A binder at this site has to cover two kinds of surface at once: a helical face where acidic side chains lie among hydrophobic ones, and neighbouring strands that carry aromatic and basic residues. The target is a DUF6894 domain-containing protein from Rhizobium, possibly a single domain of it, and the binder is an antibody Fv.

Target sequence: MSTVARYVFNLITPSGGVNDFAKAYYPSLDDARAEALLVAQELMSRAANQGRDVSSYYIEICNEERRTLSVVTFKQACD

Starting design: VH: EVTLKESGPALVKPTQTLTLTCTFSGFSISTSYMVAGWIRQPPGKALEWLANIWHNDEKVYNPSLKNRLTISKDTSKNQVVLTMTNMDPVDTATYYCARLRLLTFSVWGQGTMVTVSS VL: DIQMTQSPSSLSASVGDRVTITCLASEDIENSLAWYQQKPGKAPKLLIYAASTLASGVPSRFSGSGSGTDYTLTISSLQPEDFATYYCQQYNSLTLTFGGGTKVEIK

Here is the predicted structure of the unmutated complex.
Amino acid sequence: MSTVARYVFNLITPSGGVNDFAKAYYPSLDDARAEALLVAQELMSRAANQGRDVSSYYIEICNEERRTLSVVTFKQACD
Amino acid sequence: EVTLKESGPALVKPTQTLTLTCTFSGFSISTSYMVAGWIRQPPGKALEWLANIWHNDEKVYNPSLKNRLTISKDTSKNQVVLTMTNMDPVDTATYYCARLRLLTFSVWGQGTMVTVSS
Amino acid sequence: DIQMTQSPSSLSASVGDRVTITCLASEDIENSLAWYQQKPGKAPKLLIYAASTLASGVPSRFSGSGSGTDYTLTISSLQPEDFATYYCQQYNSLTLTFGGGTKVEIK
């Protein structure tokens, strides 16, 4: 029996979003949140280099049943 | 900057056990999202995934090789270790370690060539 | 295990050409697909993940597309530094698999 679970990451923007942006296996939601923070930081860095403000974006972390487990905002990744 | 470096013997005799070590610099293998893995590539051939290990010591192995593989961590040395038993000349390959992000291999070591021959 | 069939196994092209490489999965992998570039004597480099998302620092001439079982890597205008072997990799399963590779050679 595996102790890692699959997490689904959705990228949400004001004009819509990208469902199933990424999927990966982690031992806990805290691990999935840590990954989501890094993804948000990387996307913000790319957007800043393009002169774009993406601070309103967030990542929704779901289980395999598509239930929302957590949300990581790009503002949180600014900290 | 995160860097990885493989170390181990360049030459192994058939039936011997291979032990390879991957040393991480600039990143702690105890980090909560840490996933590391091993991949090999025989000369002129395709990449073949071997094993992954998570920070909490969860492990997954290539099913065709799982009876011969052990992946582990040495947290005090910031190292990930691969052991492969009963080496055969067909196991001659370059062995890479890598850090995974979202189950993709985002940072790779330089690779170490292991030759299995009498 | 999810099998990845990559085609062609090799191709010859000129600088400036548009190059297309395909990867077929034995089952739906739900866009859990990565592309790597490998030059001789070097470790592979991640180009694309999630089927279409460019990794950091990857030139915009690289693009990925596809869904379900069928995926494509495109290089819109081949540059001298793009002559390499390209691999796809699925991560829909915990047991990861690579395609057989596509060698892109100078014509």
């Amino acid at each position: 029996m595996s102790t890692v679970a699959r997490y689904v990451f959705n990228l949400i923007t004001p004009s819509g979003g990208v469902n199933d942006f990424a999927k990966a296996y982690y031992p806990s939601l805290d691990d999935a949140r840590a990954e989501a923070l890094l993804v948000a930081q990387e996307l913000m860095s790319r957007a800043a280099n393009q002169g774009r403000d993406v601070s309103s974006y967030y990542i929704e972390i779901c289980n395999e049943e598509r239930r929302t487990l957590s949300v990581v905002t790009f503002k949180q990744a600014c900290d | 900057e995160v860097t990885l470096k493989e170390s181990g013997p360049a030459l192994v005799k058939p039936t011997q056990t291979l032990t390879l070590t991957c040393t991480f610099s600039g990143f702690s293998i105890s980090t909560s999202y840490m996933v590391a893995g091993w991949i090999r590539q025989p000369p002129g051939k395709a990449l073949e995934w071997l094993a992954n290990i998570w920070h909490n010591d969860e492990k997954v192995y290539n099913p065709s090789l799982k009876n011969r593989l052990t992946i582990s961590k040495d947290t005090s040395k910031n190292q990930v270790v691969l052991t492969m038993t009963n080496m055969d000349p067909v196991d001659t390959a370059t062995y890479y370690c890598a850090r995974l992000r979202l189950l993709t291999f985002s940072v790779w070591g330089q690779g170490t060539m292991v030759t299995v021959s009498s | 295990d999810i099998q990845m069939t990559q085609s062609p196994s090799s191709l010859s092209a000129s600088v400036g050409d548009r190059v297309t490489i395909t990867c077929l999965a034995s089952e739906d992998i739900e866009n859990s697909l990565a592309w790597y570039q490998q030059k001789p004597g070097k470790a592979p480099k991640l180009l694309i993940y999630a089927a279409s998302t460019l990794a950091s620092g990857v030139p915009s001439r690289f693009s990925g597309s596809g869904s379900g079982t069928d995926y494509t890597l495109t290089i819109s205008s081949l540059q001298p530094e793009d002559f390499a072997t390209y691999y796809c990799q699925q991560y829909n399963s915990l047991t990861l698999t690579f395609g057989g590779g596509t060698k892109v050679e100078i014509k």

All structures and mutation effects here are inferred from computed models, not measured. Numbering is sequential along each chain and follows no antibody scheme. Binder residues are marked heavy or light, and all others belong to the target.

The first mutant combines heavy S32->Y, heavy Y33->H and light S56->Y. Heavy S32 grazes D30, D31 and A34, heavy Y33 rests on A34 and L38, and light S56 just reaches R46. Relative to the starting design, the combination is predicted to leave complex formation about the same. The new tyrosines lie against D30 and D31 (heavy) and R46 (light), while heavy H33 meets A34, E35 and L38. The added contact brings no evident net benefit.

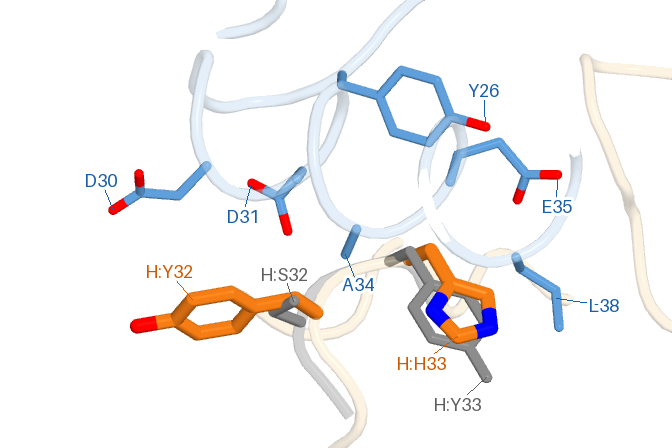
Heavy Y33->H and S32->Y near D30, D31, A34, E35 and L38, with old side chains gray, new ones orange and target residues blue. Only one of the repeated predictions is pictured each time, with dashes for its possible hydrogen bonds; the text goes by what most predictions agree on, which may be fewer bonds.

Heavy V35->Y enlarges a residue that only brushes Y26. What it produces in the model is essentially unaltered binding. The tyrosine contacts Y26 and hydrogen-bonds to D31, and the heavy L102 backbone bonds to Y26. However, heavy Y33 trades L38 for D30 and D31, and heavy H55 loses its packing against D31, so gains and losses may cancel.

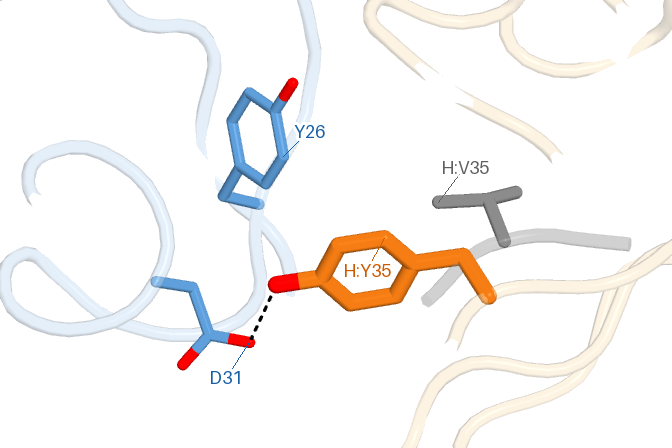
Heavy V35->Y beside target Y26 and D31.

Heavy N56->D puts a charge on a residue that leans against P27. This mutant's predicted binding underperforms the starting design. The P27 contact survives, so the contacts do not explain the loss. A carboxylate may simply be costly to shield from water without a positive partner.

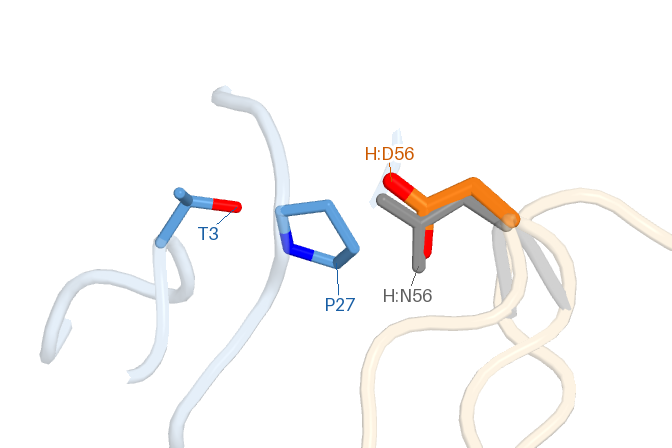
Heavy N56->D with target T3 and P27.

Heavy L103->S shrinks a CDR-H3 residue lying over A24 and Y25. With this mutation, the target is expected to find the binder a tighter partner, and it becomes the best design so far. Serine keeps the A24 contact, and the adjacent heavy L102 backbone gains a hydrogen bond to Y26. A smaller side chain may let the loop settle against the strand, though the same bond appears with heavy V35->Y without a net gain.

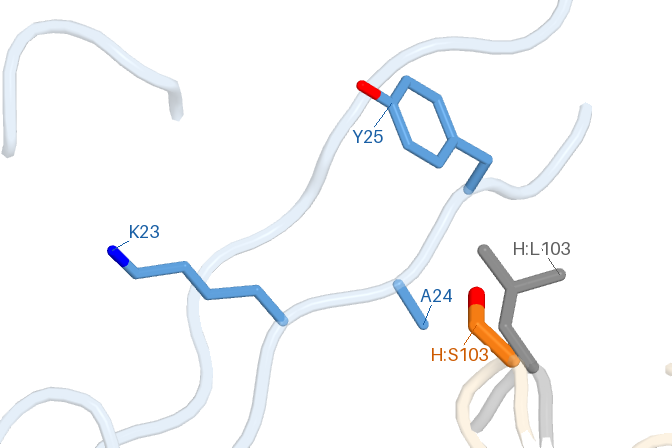
Heavy L103->S alongside target K23, A24 and Y25.

On that background come heavy W54->Y, heavy R101->K and light T53->I. Heavy W54 covers V4, Y25 and P27 and hydrogen-bonds to the Y25 backbone. Heavy R101 lies along E35 and L38 and forms salt bridges with E35 and E42, while light T53 skims F21. In prediction, this binder falls far short of the best design so far. Tyrosine preserves the tryptophan's contacts and isoleucine packs against F21, but lysine loses L38 and the E35 salt bridge. Arginine's broad guanidinium may be needed to span both glutamates, although the mutations are not separated.

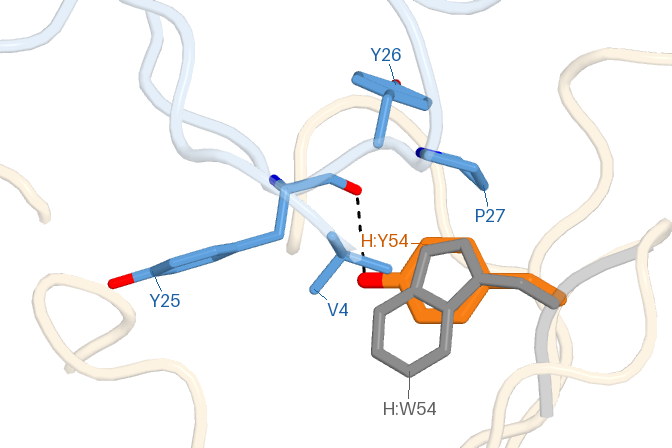
Heavy W54->Y among target V4, Y25, Y26 and P27.

Heavy R101->H is paired with heavy L102->K. The arginine bridges E35 and E42, and the leucine sits against A22 and E35, its backbone bonded to Y26. Relative to the best design so far, the pair is predicted to strongly disfavor complex formation. Histidine hydrogen-bonds to E35 and keeps L38 but makes neither salt bridge, while lysine meets A22 and V39 without the Y26 bond. Lost charge pairing and a charge in hydrophobic surroundings could both contribute.

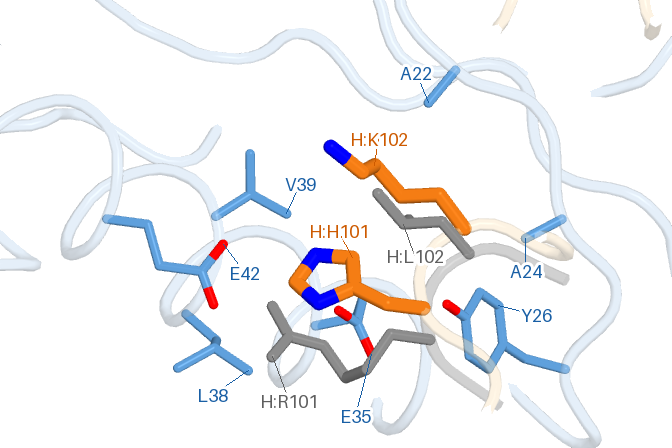
Heavy L102->K and R101->H with target A22, Y26, E35, L38, V39 and E42.

Heavy R101->I replaces the same glutamate-bridging arginine, together with light L54->Q at a position in faint contact with R46. The computed result is much weaker binding. Isoleucine retains only packing against E35. The light Q54 backbone bonds to R46 and heavy R99 picks up a salt bridge to E35, apparently without compensating. These heavy R101 replacements share a large setback, which implicates the arginine, though each comes with other mutations.

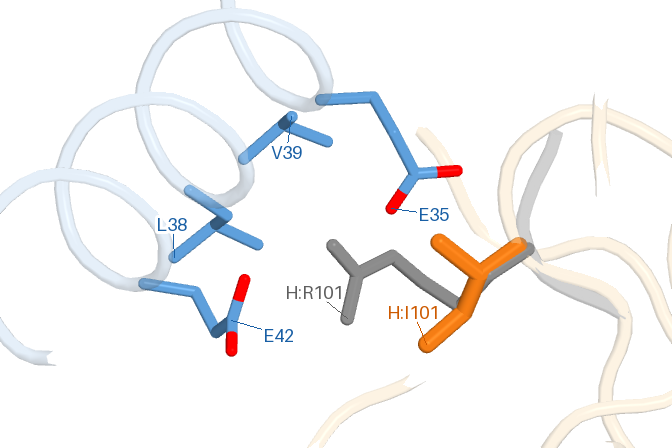
Heavy R101->I facing target E35, L38, V39 and E42.

Heavy S32->M lengthens a side chain at the fringe of D31 and A34. The mutant's modelled binding parallels the best design so far. Methionine lies across D30, D31 and A34, but, as with tyrosine here, covering this acidic patch seems to be worth little.

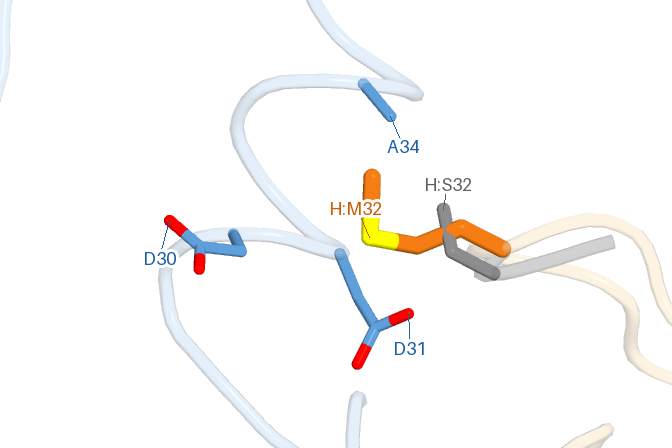
Heavy S32->M near target D30, D31 and A34.

Light S32->R alters a CDR-L1 residue that scarcely reaches R6 and K23. If it is built in, the target is predicted to find the binder a far looser partner. The arginine forms a salt bridge with D20 but sits close to the positive K23. The light E30 bridge to R6 and the heavy L102 bond to Y26 both disappear. Repulsion at this basic patch is the likely cause.

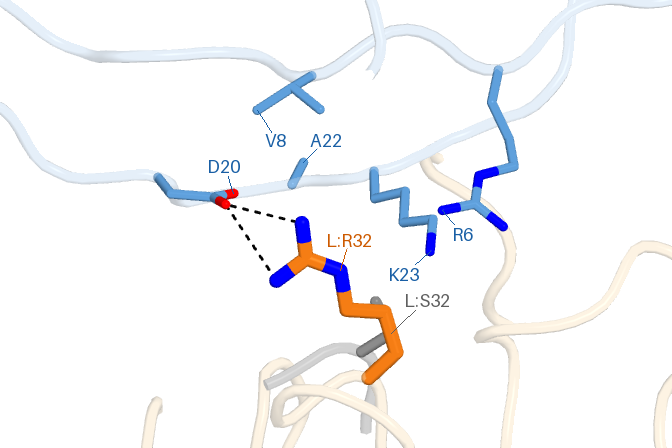
Light S32->R amid target R6, D20 and K23.

The next mutant carries light S32->D, N92->V and L94->I. The serine lies at the edge of R6 and K23, the asparagine hydrogen-bonds to R6 and through its backbone to Y25, and the leucine rests on V4 and Y25. This binder is predicted to outbind the best design so far, and all three mutations are carried forward. Aspartate forms salt bridges with R6 and K23, taking over the latter from light E30. Valine keeps only the backbone bond, and isoleucine keeps the leucine's contacts. Charge complementarity is a plausible reason, though this mutant alone cannot assign credit.

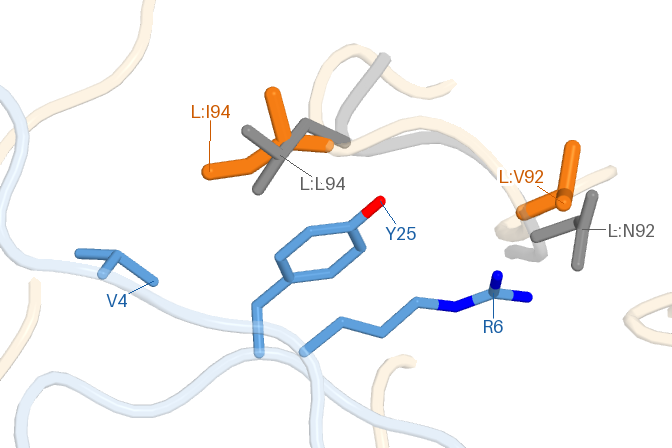
Light L94->I and N92->V with target V4, R6 and Y25.

Light I94->L reverts the residue contacting V4 and Y25. In the model, this seems to leave complex formation unaffected, and isoleucine stays. Leucine touches the same residues, suggesting that either aliphatic shape fits and that the preceding gain comes from light position 32, 92 or both.

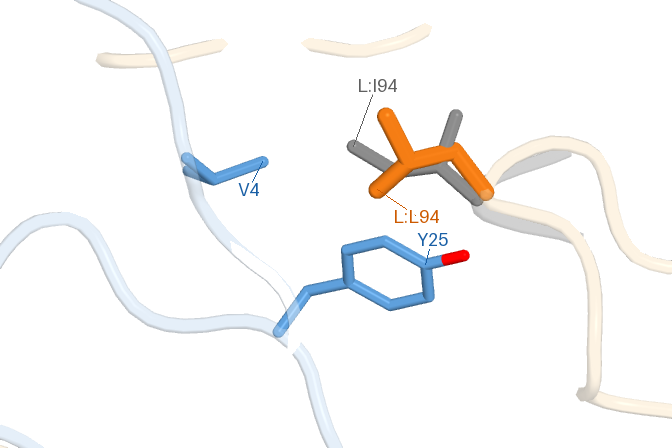
Light I94->L against target V4 and Y25.

Heavy L102->V comes with light A50->L and light S93->R. The leucine now contacts F9, A22 and E35, while the alanine and serine graze F21 and Y25, respectively. What the set produces is weaker predicted binding. Valine no longer reaches F9, light L50 packs against F21, and light R93 stays marginal. The shorter hydrophobic reach may be responsible, as may extra positive charge on the light chain.

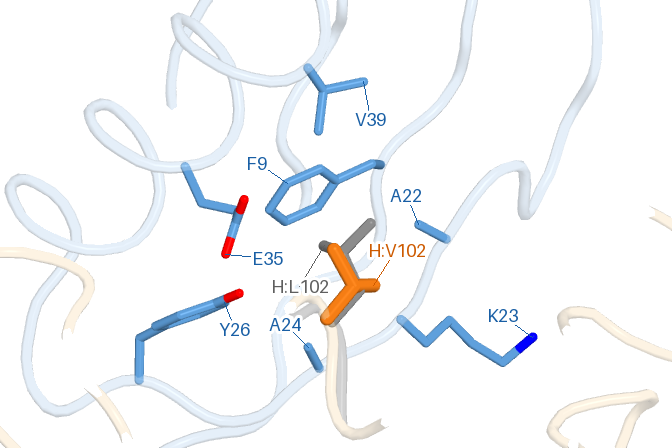
Heavy L102->V with target F9, A22, Y26 and E35.

Light E30->Y and light I94->N change a glutamate salt-bridged to R6 and an isoleucine seated on V4 and Y25. The mutant's computed binding underperforms the best design so far. Tyrosine preserves a backbone hydrogen bond to K23 but loses the salt bridge, and asparagine lets go of V4. Either loss could account for the decline.

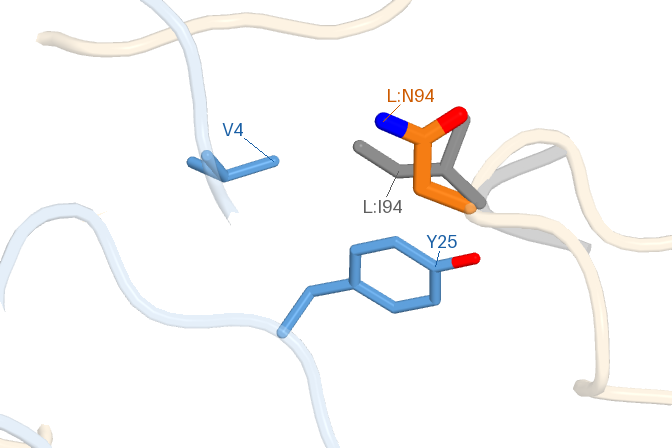
Light I94->N beside target V4 and Y25.

Light D32->N swaps the aspartate that pairs with R6 and K23 for its amide. The target is expected to find this binder a looser partner. Asparagine still lies against K23, but both salt bridges are gone, and the renewed light E30 bridge to K23 does not make up the difference. Since the shape hardly changes, the negative charge itself appears to matter.

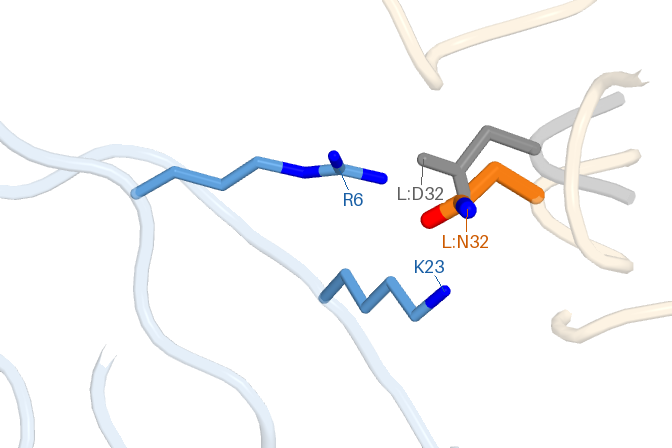
Light D32->N with target R6 and K23.

Heavy Y33->R and heavy L102->I replace a tyrosine touching A34, E35 and L38 and a leucine touching F9, A22 and E35. The binder with both is predicted to match the best design so far, and neither is kept. Arginine shifts to D30 and D31, forming a salt bridge with D31. Isoleucine loses F9 but gains the backbone bond to Y26. These trades may balance, and the F9 contact appears not to be indispensable.

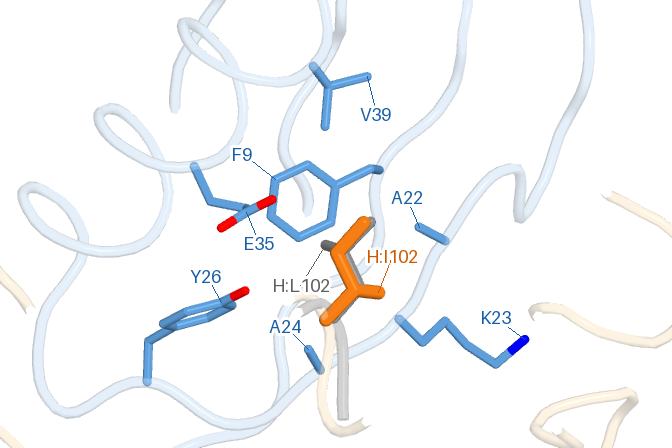
Heavy L102->I among target F9, A22, Y26 and E35.

Heavy V35->T and heavy E58->S alter a valine just reaching Y26 and a glutamate that hydrogen-bonds to T3 and rests on V4. Relative to the best design so far, the pair is predicted to favor complex formation, and both are kept. Threonine remains peripheral, while serine hydrogen-bonds to target S2. Heavy W54 gains contact with Y26, and heavy Y33 moves from E35 and L38 to D30 and D31. The heavy loops may seat better, but neither mutation is tested alone.

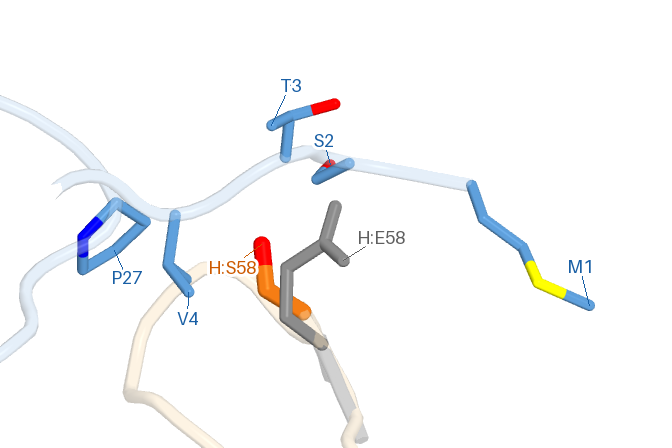
Heavy E58->S near target S2, T3, V4 and P27.

This mutant is the best overall, with predicted binding far better than the start. It carries heavy V35->T, E58->S and L103->S, and light S32->D, N92->V and L94->I.

Final design: VH: EVTLKESGPALVKPTQTLTLTCTFSGFSISTSYMTAGWIRQPPGKALEWLANIWHNDSKVYNPSLKNRLTISKDTSKNQVVLTMTNMDPVDTATYYCARLRLSTFSVWGQGTMVTVSS VL: DIQMTQSPSSLSASVGDRVTITCLASEDIENDLAWYQQKPGKAPKLLIYAASTLASGVPSRFSGSGSGTDYTLTISSLQPEDFATYYCQQYVSITLTFGGGTKVEIK

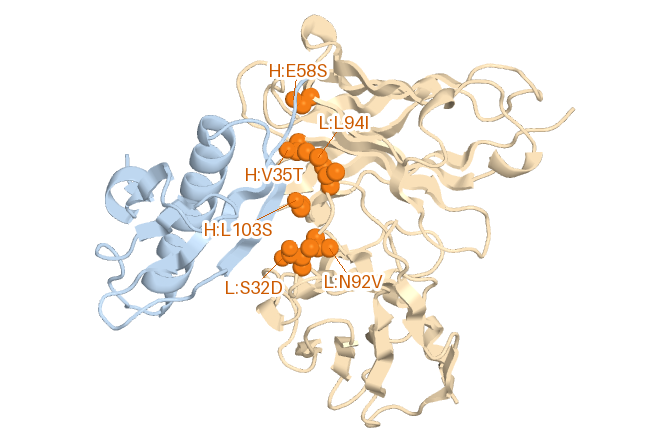
The whole final complex, with the target pale blue, the binder pale orange and side chains that differ from the start as orange spheres.

The predictions favor matching each charged patch with its opposite: arginine at heavy 101 spanning E35 and E42, and acidic residues at light 32 facing R6 and K23 and, less certainly, light 30 facing R6. Elsewhere, the favored interface has an aromatic heavy W54 over V4 and Y25 to P27, a hydrophobic heavy 102 by A22, and leucine or isoleucine at light 94 on V4 and Y25. A small serine suits heavy 103, and also heavy 58 when paired with threonine at heavy 35. Extra bulk at heavy 32 or 35 adds contact without predicted benefit. The models argue against a positive or neutral residue at light 32 and aspartate at heavy 56 and, from combined mutations only, against replacing heavy R101 or putting lysine or valine at heavy 102.